Student: The target is a HigA-family addiction module antidote protein from Gammaproteobacteria: MTLVRSNKLPATHPGLIFKKRILEAHDLTVSEAAKKMHINRPHLNNFSTGKVSVTVPLAMKLEKSTGISAGFWLNLQKTYDLFINRNLIIDCEPLFNLKTA

The starting binder is a nanobody: EVQLVESGGRLVRTGGSLRLSCAASGFTSSINVMGWFRQAPGKEREVVAAIDFFGFFTWHADFVKGRFTISRDNAKNTVYLQMNSLKPEDTAVYYCAALAGSPSGRGGGLSDYWGQGTQVTVSS

Here is the predicted structure of the unmutated complex.
Amino acid sequence: MTLVRSNKLPATHPGLIFKKRILEAHDLTVSEAAKKMHINRPHLNNFSTGKVSVTVPLAMKLEKSTGISAGFWLNLQKTYDLFINRNLIIDCEPLFNLKTA
Amino acid sequence: EVQLVESGGRLVRTGGSLRLSCAASGFTSSINVMGWFRQAPGKEREVVAAIDFFGFFTWHADFVKGRFTISRDNAKNTVYLQMNSLKPEDTAVYYCAALAGSPSGRGGGLSDYWGQGTQVTVSS
């Protein structure tokens, strides 16, 4: 009745959140952050502009360097991925009888 | 128990203002995005506005741009929808929705959460 798939909520790429919440909020350039995080600068730049996804290694570096849990960053990525794929046609059948929550 | 509780829906006149609230409780993990949907009789539910966990990025549907503003109070874990310049076509049940990580953590699942809805009626 009231169930609507939450993947229709517009979601922001975690890299843009990182840019705003971490880089801009602490007056850090991508170069400065990449040096401290021991990460390839082009890779961090692509992340901060929303071009590459959070991976587990990146999430763990984000946790250690920002204090915000790896799980948080990975969940933001899942939210974003579900949103951008919201219109995919999924061709499959239920494995068993499903009940609506 | 995870809950979203909407409040603030009522009857207002055309041109009036109203603020809806959605209080979130029982979440053990962060809420990735929250938002408002609305459903008028005989119509499909449509997204009205959304806001990220930190409140830096908001999204508003074109049909409410300039009139409605989504915001959040992180200390209260509450999201608001300020509705100005209301029109009769804004009459609908407004639902709060959230997408958050599953409390179980296994498999890294995301779960949808919905409030019960609050009625907004705009009279001519």
């Amino acid at each position: 009745m009231t169930l609507v798939r939450s993947n229709k909520l517009p979601a922001t790429h975690p890299g843009l959140i990182f840019k705003k919440r971490i880089l801009e909020a602490h007056d850090l350039t991508v170069s400065e952050a990449a040096k401290k995080m021991h990460i390839n600068r082009p890779h961090l730049n692509n992340f901060s502009t929303g071009k590459v996804s959070v991976t587990v290694p990146l999430a763990m570096k984000l946790e250690k360097s920002t204090g915000i849990s790896a799980g948080f960053w990975l969940n933001l990525q899942k939210t974003y991925d579900l949103f951008i794929n919201r219109n995919l046609i999924i061709d499959c059948e239920p494995l068993f009888n499903l009940k609506t929550a | 128990e995870v809950q979203l509780v909407e409040s603030g829906g009522r009857l207002v006149r055309t041109g009036g203002s109203l603020r809806l609230s959605c209080a979130a409780s029982g979440f053990t993990s962060s809420i990735n995005v929250m938002g408002w949907f609305r459903q008028a009789p005989g119509k499909e539910r449509e997204v009205v506005a959304a806001i990220d966990f930190f409140g830096f990025f908001t999204w508003h549907a074109d049909f409410v741009k300039g009139r409605f503003t989504i915001s959040r109070d992180n200390a209260k874990n509450t999201v608001y929808l300020q509705m100005n310049s209301l029109k009769p076509e804004d009459t609908a049940v407004y639902y709060c929705a959230a997408l958050a990580g599953s409390p179980s953590g296994r498999g890294g699942g995301l779960s949808d959460y919905w409030g019960q809805g609050t009625q907004v009626t705009v009279s001519s």

Where do they meet?

Tutor: The site combines the target's N-terminal loop, especially N7 to T12, with helical residues L16, I17, K20, R21, F72, N75, L76, K78 and T79. Numbering runs sequentially along each chain, without an antibody scheme. All structures and binding effects here are computed predictions, not measurements.

Student: What does F54→Q do in the binder's CDR2?

Tutor: It is predicted to be very harmful. F54 lies against the target's I17, R21 and F72, whereas the mutant has no reliable placement. Glutamine probably cannot replace that packing, and nothing else compensates.

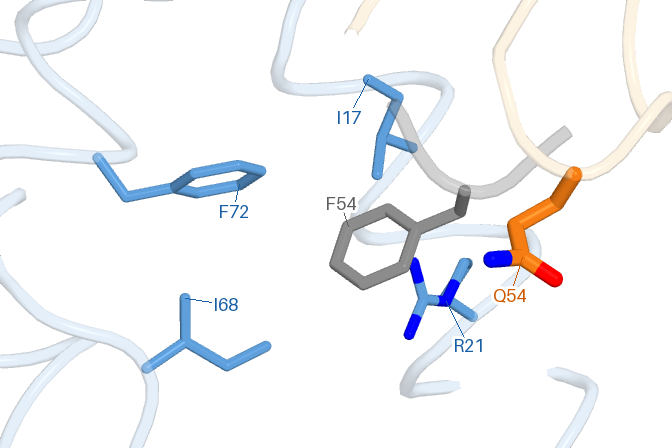
F54→Q, with the old side chain gray, the new one orange, and target residues I17, R21, I68 and F72 blue. Each close-up shows one of several predicted models, with close polar atoms joined by dashes; some don't hold up in repeat predictions, and the text doesn't count them.

Student: And S102→A + S111→P + D112→Y in CDR3?

Tutor: Together they are predicted to be harmless, with no real gain. D112 hydrogen-bonds to the target's S6, while Y112 instead rests on L9 and bonds to its backbone. A102 grazes the target's N75, and P111 makes no lasting contact. The binder's V47 gains a backbone hydrogen bond to S6, but some helix contacts disappear. The starting design stays.

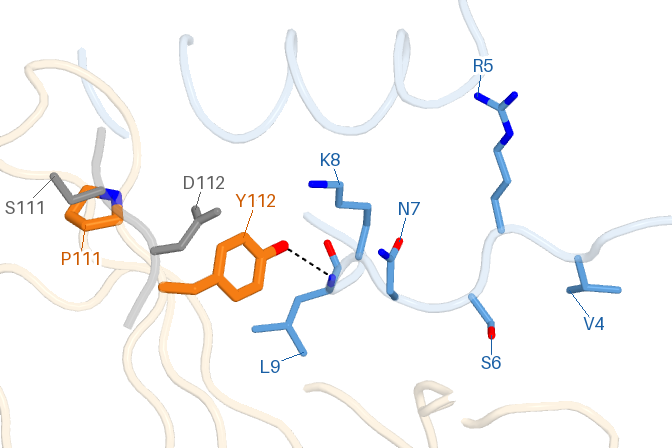
D112→Y and S111→P beside target residues V4 to L9.

Student: What about G35→Y in CDR1?

Tutor: This is predicted to be harmful. G35 only brushes the target's L9, and with tyrosine the complex becomes uncertain. There may be too little room for a large side chain.

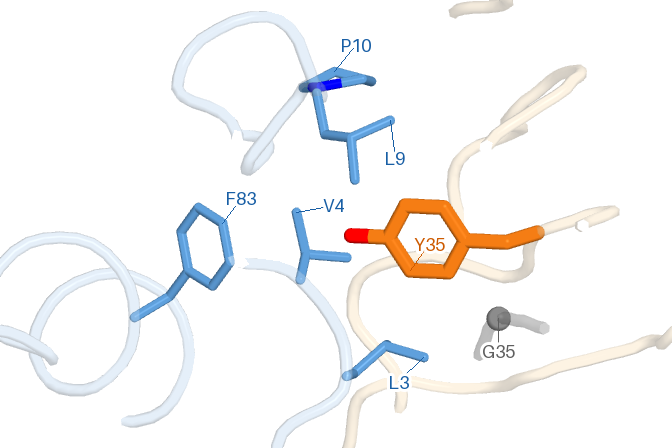
G35→Y near target residues L9, P10 and F83.

Student: How does F54→S fare?

Tutor: It is predicted to be harmful, though less so than glutamine. No dependable pose emerges, but a small polar residue alone presumably leaves the target's I17 and F72 poorly covered.

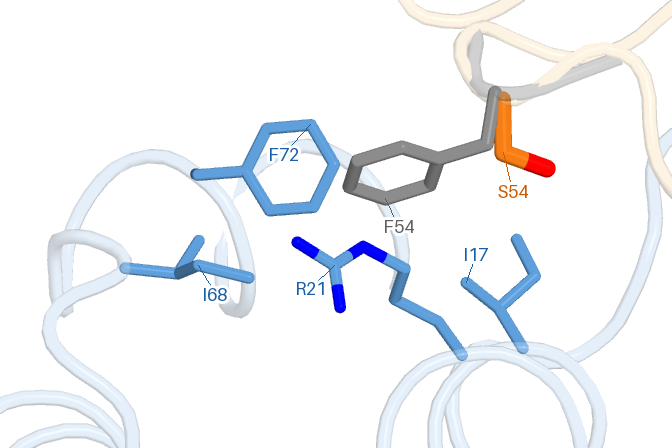
F54→S, overlaid on the earlier pose, with target residues I17, R21 and F72.

Student: And F57→L, also in CDR2?

Tutor: The prediction is strongly harmful. F57 spans the target's T12, L16, I17 and K20, and the leucine variant cannot be placed confidently. Leucine is hydrophobic too, so the ring's size and flat shape probably matter.

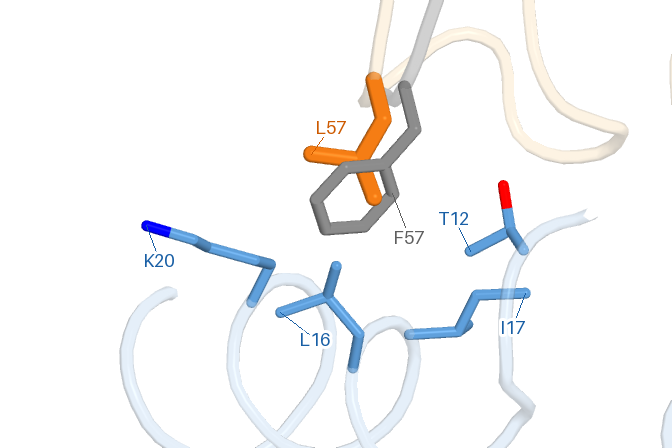
F57→L among target residues T12, L16, I17 and K20.

Student: What happens with V33→H in CDR1?

Tutor: It is predicted to be helpful and gives the best design so far. Valine touches the target's L9, while histidine sits against A11 and hydrogen-bonds to the T12 backbone. Loops often expose backbone groups, which may be why a polar ring suits this spot. The binder's L99 picks up L9, although S30 and N32 each lose a helix contact.

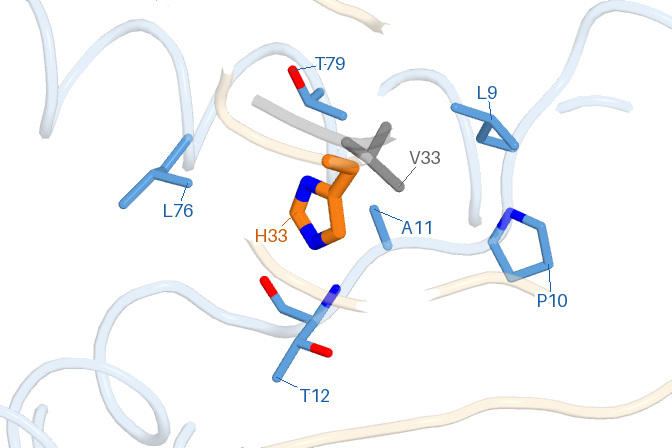
V33→H near target residues L9, A11 and T12.

Student: With H33 carried forward, what does F57→L + L110→K do?

Tutor: The pair is predicted to be very harmful, with no trustworthy pose. It removes the F57 ring and the CDR3 leucine lying against the target's N75 and K78. F57→L is damaging alone, so the lysine's share is unknown.

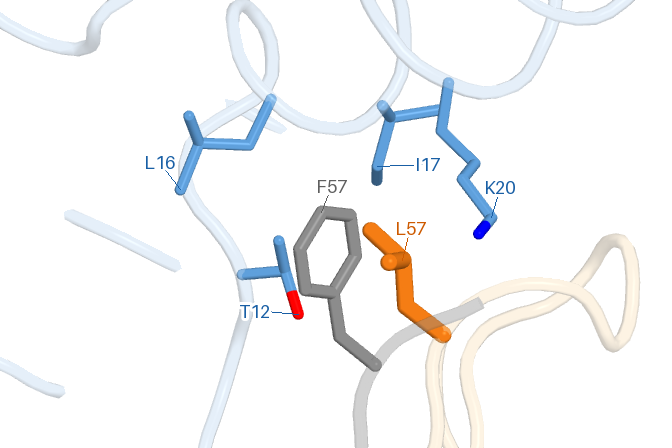
F57→L with target residues T12, L16, I17 and K20.

Student: What about N32→Y + F54→T + F56→D?

Tutor: This trial is predicted to be very helpful, and all three mutations join the best design so far. Y32 keeps asparagine's packing against the target's F72, L76 and T79, adds N75, and hydrogen-bonds to N75 instead of T79. T54 retains only R21 of its former partners. D56 stays against K20 and replaces phenylalanine's packing on R21 with a salt bridge.

An acid suits that basic patch and may help offset the lost F54 ring, which is evidently dispensable in this combination. No single mutation can take the credit.

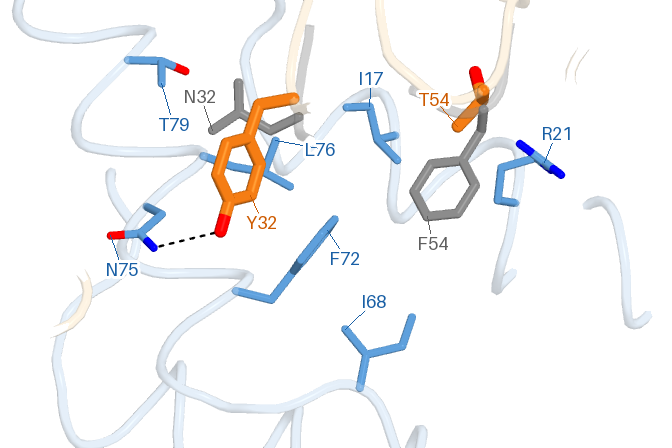
N32→Y and F54→T with target residues R21, F72, N75, L76 and T79.

Student: How does S30→I + D112→L compare with that?

Tutor: It is predicted to be highly harmful. Position 30 touches the target's F72 either way. D112 lies along V4, R5 and S6 and bonds to the S6 backbone, whereas leucine just meets L9. Losing that hold may be the cost, but the mutations are not separated.

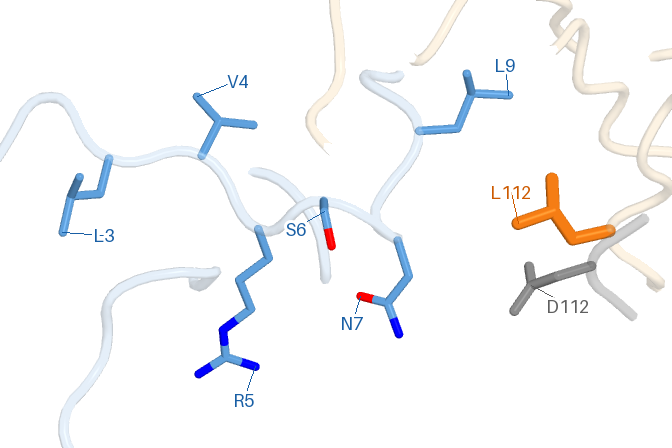
D112→L near target residues V4, R5, S6 and L9.

Student: And H33→L + F53→T + L110→N?

Tutor: These are predicted to be very harmful, leaving the pose unresolved. Beforehand, H33 hydrogen-bonds to the target's T79, F53 covers I17, F72 and L76, and L110 meets N75, K78 and T79. All three CDRs change chemistry at once, so any could be responsible.

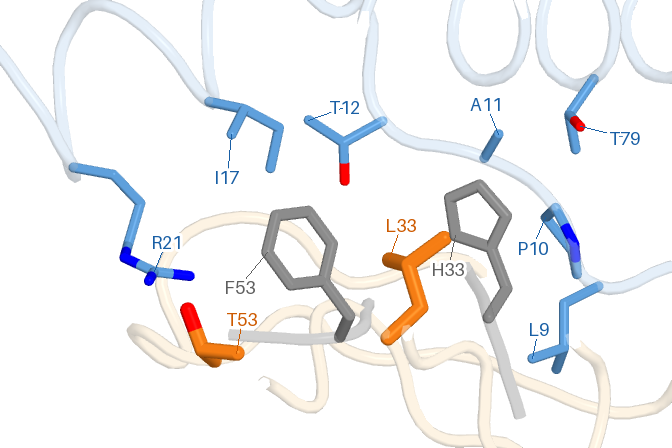
H33→L and F53→T with target residues A11, T12, I17 and T79.

Student: What does D112→Y do by itself?

Tutor: Here it is predicted to be strongly harmful. Tyrosine leaves the target's V4 to S6 for K8 and L9, bonding to the L9 backbone. Meanwhile the binder's H33 loses packing against T12 and T79, and L110 loses T79. The same mutation belongs to a harmless combination earlier, so its surroundings seem to matter.

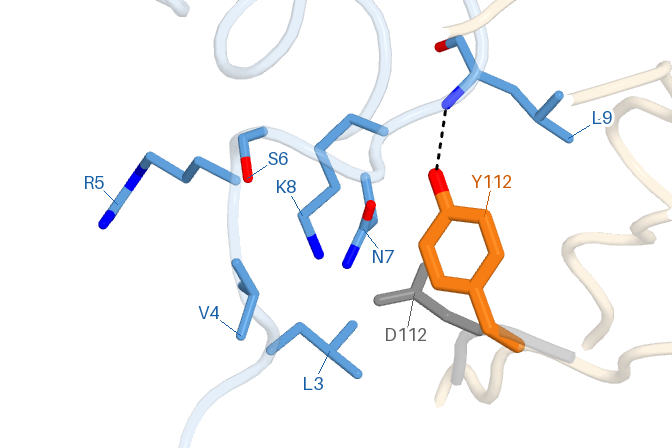
D112→Y beside target residues S6, K8 and L9.

Student: What about F57→I + W59→V?

Tutor: A very harmful result is predicted, without a convincing complex. Both CDR2 rings go, including the tryptophan resting on the target's P10. Smaller branched side chains probably cannot cover the same surface, though W59's own contribution is not isolated.

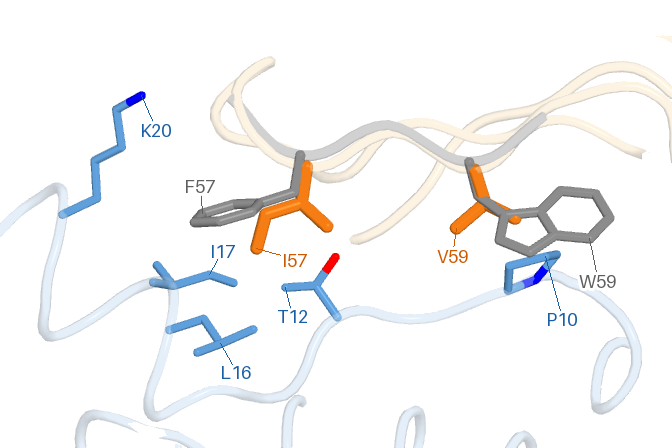
F57→I + W59→V, overlaid on the earlier pose, with target residues P10, T12, L16, I17 and K20.

Student: And F57→M?

Tutor: Methionine is predicted to be very harmful. It still reaches the target's T12 and K20 but loses L16 and I17. That suggests phenylalanine's value lies in covering those hydrophobic helix residues.

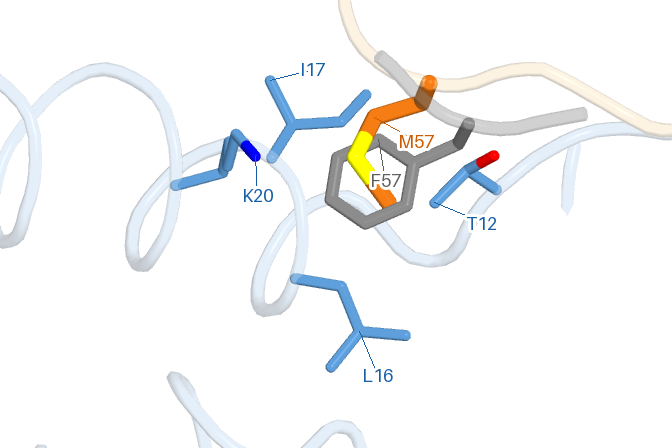
F57→M among target residues T12, L16, I17 and K20.

Student: How does S30→W + G108→Q + L110→S turn out?

Tutor: The set is predicted to be severely harmful. Despite its size, W30 only skims the target's F72, which serine contacts more fully. Q108 gains a backbone hydrogen bond to N75 and S110 bonds to K78, but leucine's packing along that helix is gone, as is the binder's H33 bond to T79. The new polar contacts apparently do not repay those losses.

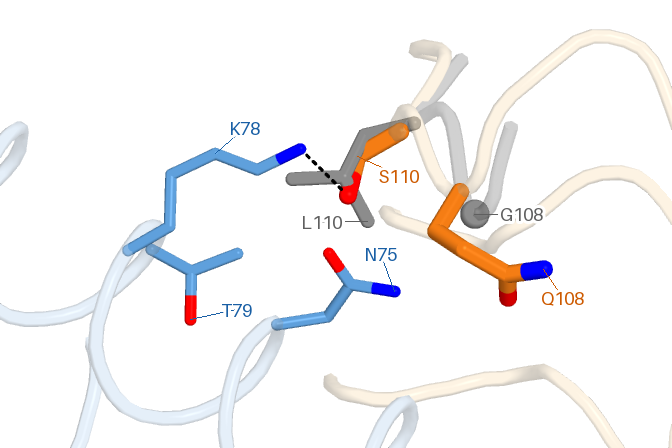
L110→S and G108→Q with target residues N75, K78 and T79.

Student: What does Y32→T + L99→V do?

Tutor: It is predicted to be helpful and becomes the best design so far. T32 keeps the target's F72, N75 and L76 and moves the hydrogen bond from N75 to T79. V99 touches T79 just as leucine does. Elsewhere in the binder, H33 switches its bond from T79 back to the T12 backbone, F37 gains N7, D52 gains I17, and S30 leaves F72. The smaller side chains may let the surfaces settle together differently, but their effects cannot be separated.

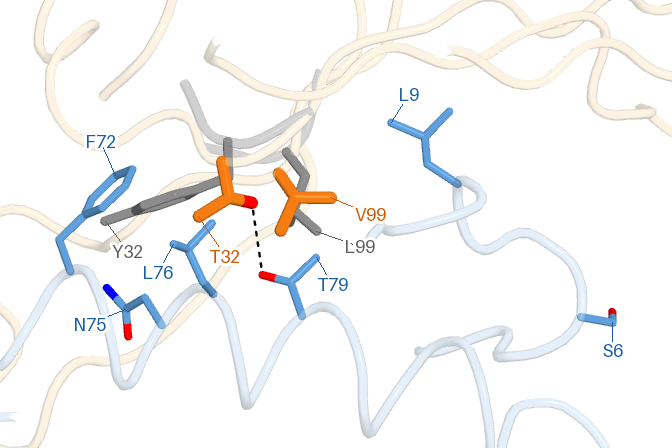
Y32→T + L99→V with target residues F72, N75, L76 and T79.

Student: From there, what about H33→S?

Tutor: Serine is predicted to be harmful. Histidine contacts the target's A11 and T79 and bonds to the T12 backbone, while serine merely grazes L9, P10 and T79. It is probably too short to bridge loop and helix.

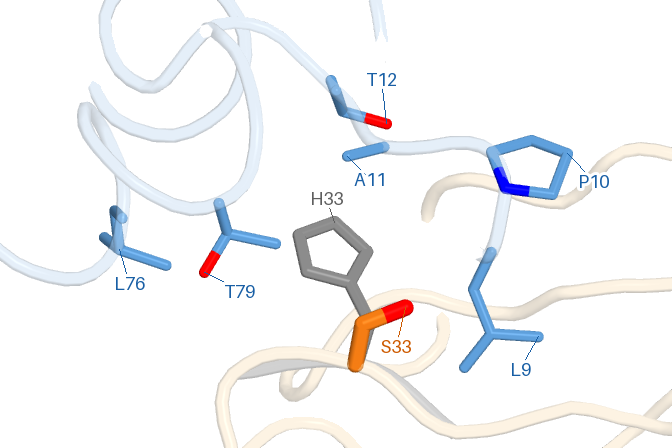
H33→S near target residues A11, T12 and T79.

Student: And H33→I + A98→M?

Tutor: That pair is predicted to be very harmful. I33 lies against the target's L9, P10 and F83, and its side chain cannot form histidine's hydrogen bond. A98 lightly touches L9, while M98 finds no stable partner. The lost bond is a plausible cause, though methionine's bulk may contribute.

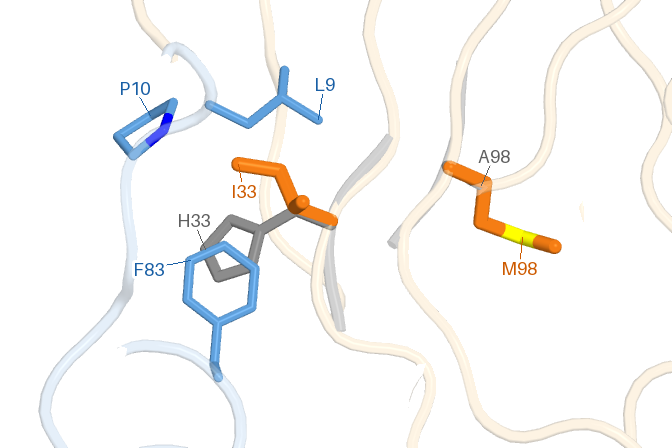
H33→I + A98→M, with the old binder overlaid on the new pose, near target residues L9, P10 and F83.

Student: What happens with G35→I + F57→L + G107→A?

Tutor: The combination is predicted to be highly harmful, with no credible placement. G35 hardly reaches the target's L9 and G107 has no persistent contact, so contacts say little about them. Losing the F57 ring could be explanation enough.

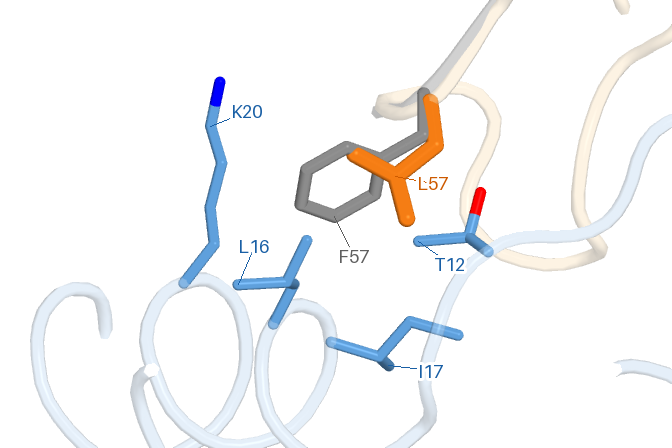
F57→L, overlaid on the earlier pose, with target residues T12, L16, I17 and K20.

Student: And D112→F?

Tutor: It is predicted to be harmless, but brings no gain and is not kept. In this design D112 forms a salt bridge with the target's K8. Phenylalanine trades that for packing against R5 and S6, while the binder's F37 shifts from N7 to K8 and V99 gains L9. The exchanges seem to balance.

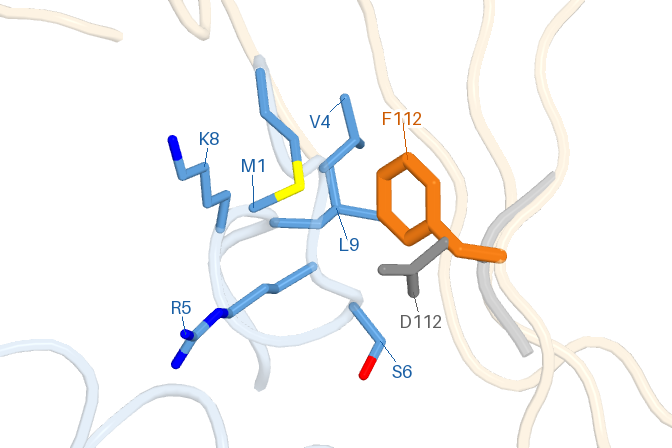
D112→F beside target residues R5, S6 and K8.

Student: Which design is best overall?

Tutor: The one carrying N32→T + V33→H + F54→T + F56→D + L99→V, which is predicted to bind far better than the start and has a confidently modelled interface: EVQLVESGGRLVRTGGSLRLSCAASGFTSSITHMGWFRQAPGKEREVVAAIDFTGDFTWHADFVKGRFTISRDNAKNTVYLQMNSLKPEDTAVYYCAAVAGSPSGRGGGLSDYWGQGTQVTVSS

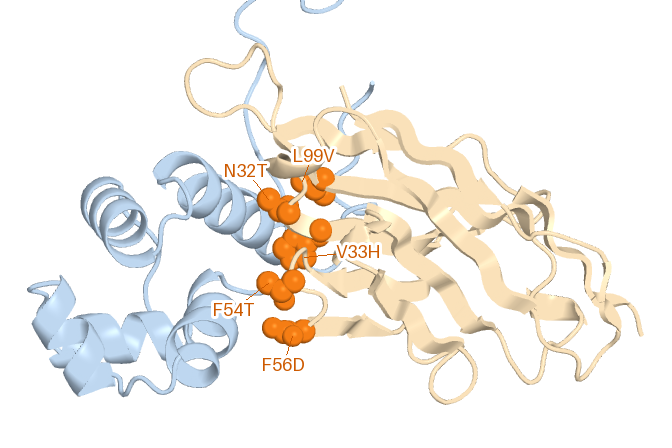
The final complex, with the target pale blue, the binder pale orange, and side chains that differ from the start as orange spheres.

Student: So what does this target want from a binder?

Tutor: The predictions favor an aromatic CDR2, above all F57 over the target's L16 and I17, accompanied by F53 against I17, F72 and L76, and W59 on P10. They favor histidine at binder position 33, long and polar enough to bond to the target's T12 backbone. As parts of combinations, they support D56 and T54 at the basic K20 and R21 patch, and compact T32 and V99 by T79, with L110 retained along that helix.

They argue against replacing F57 with nonaromatic hydrophobes, shortening H33 or making it aliphatic, enlarging G35, and making F54 polar without accompanying mutations. Position 112 depends on context: aromatics are sometimes tolerated, but none is predicted to improve on aspartate.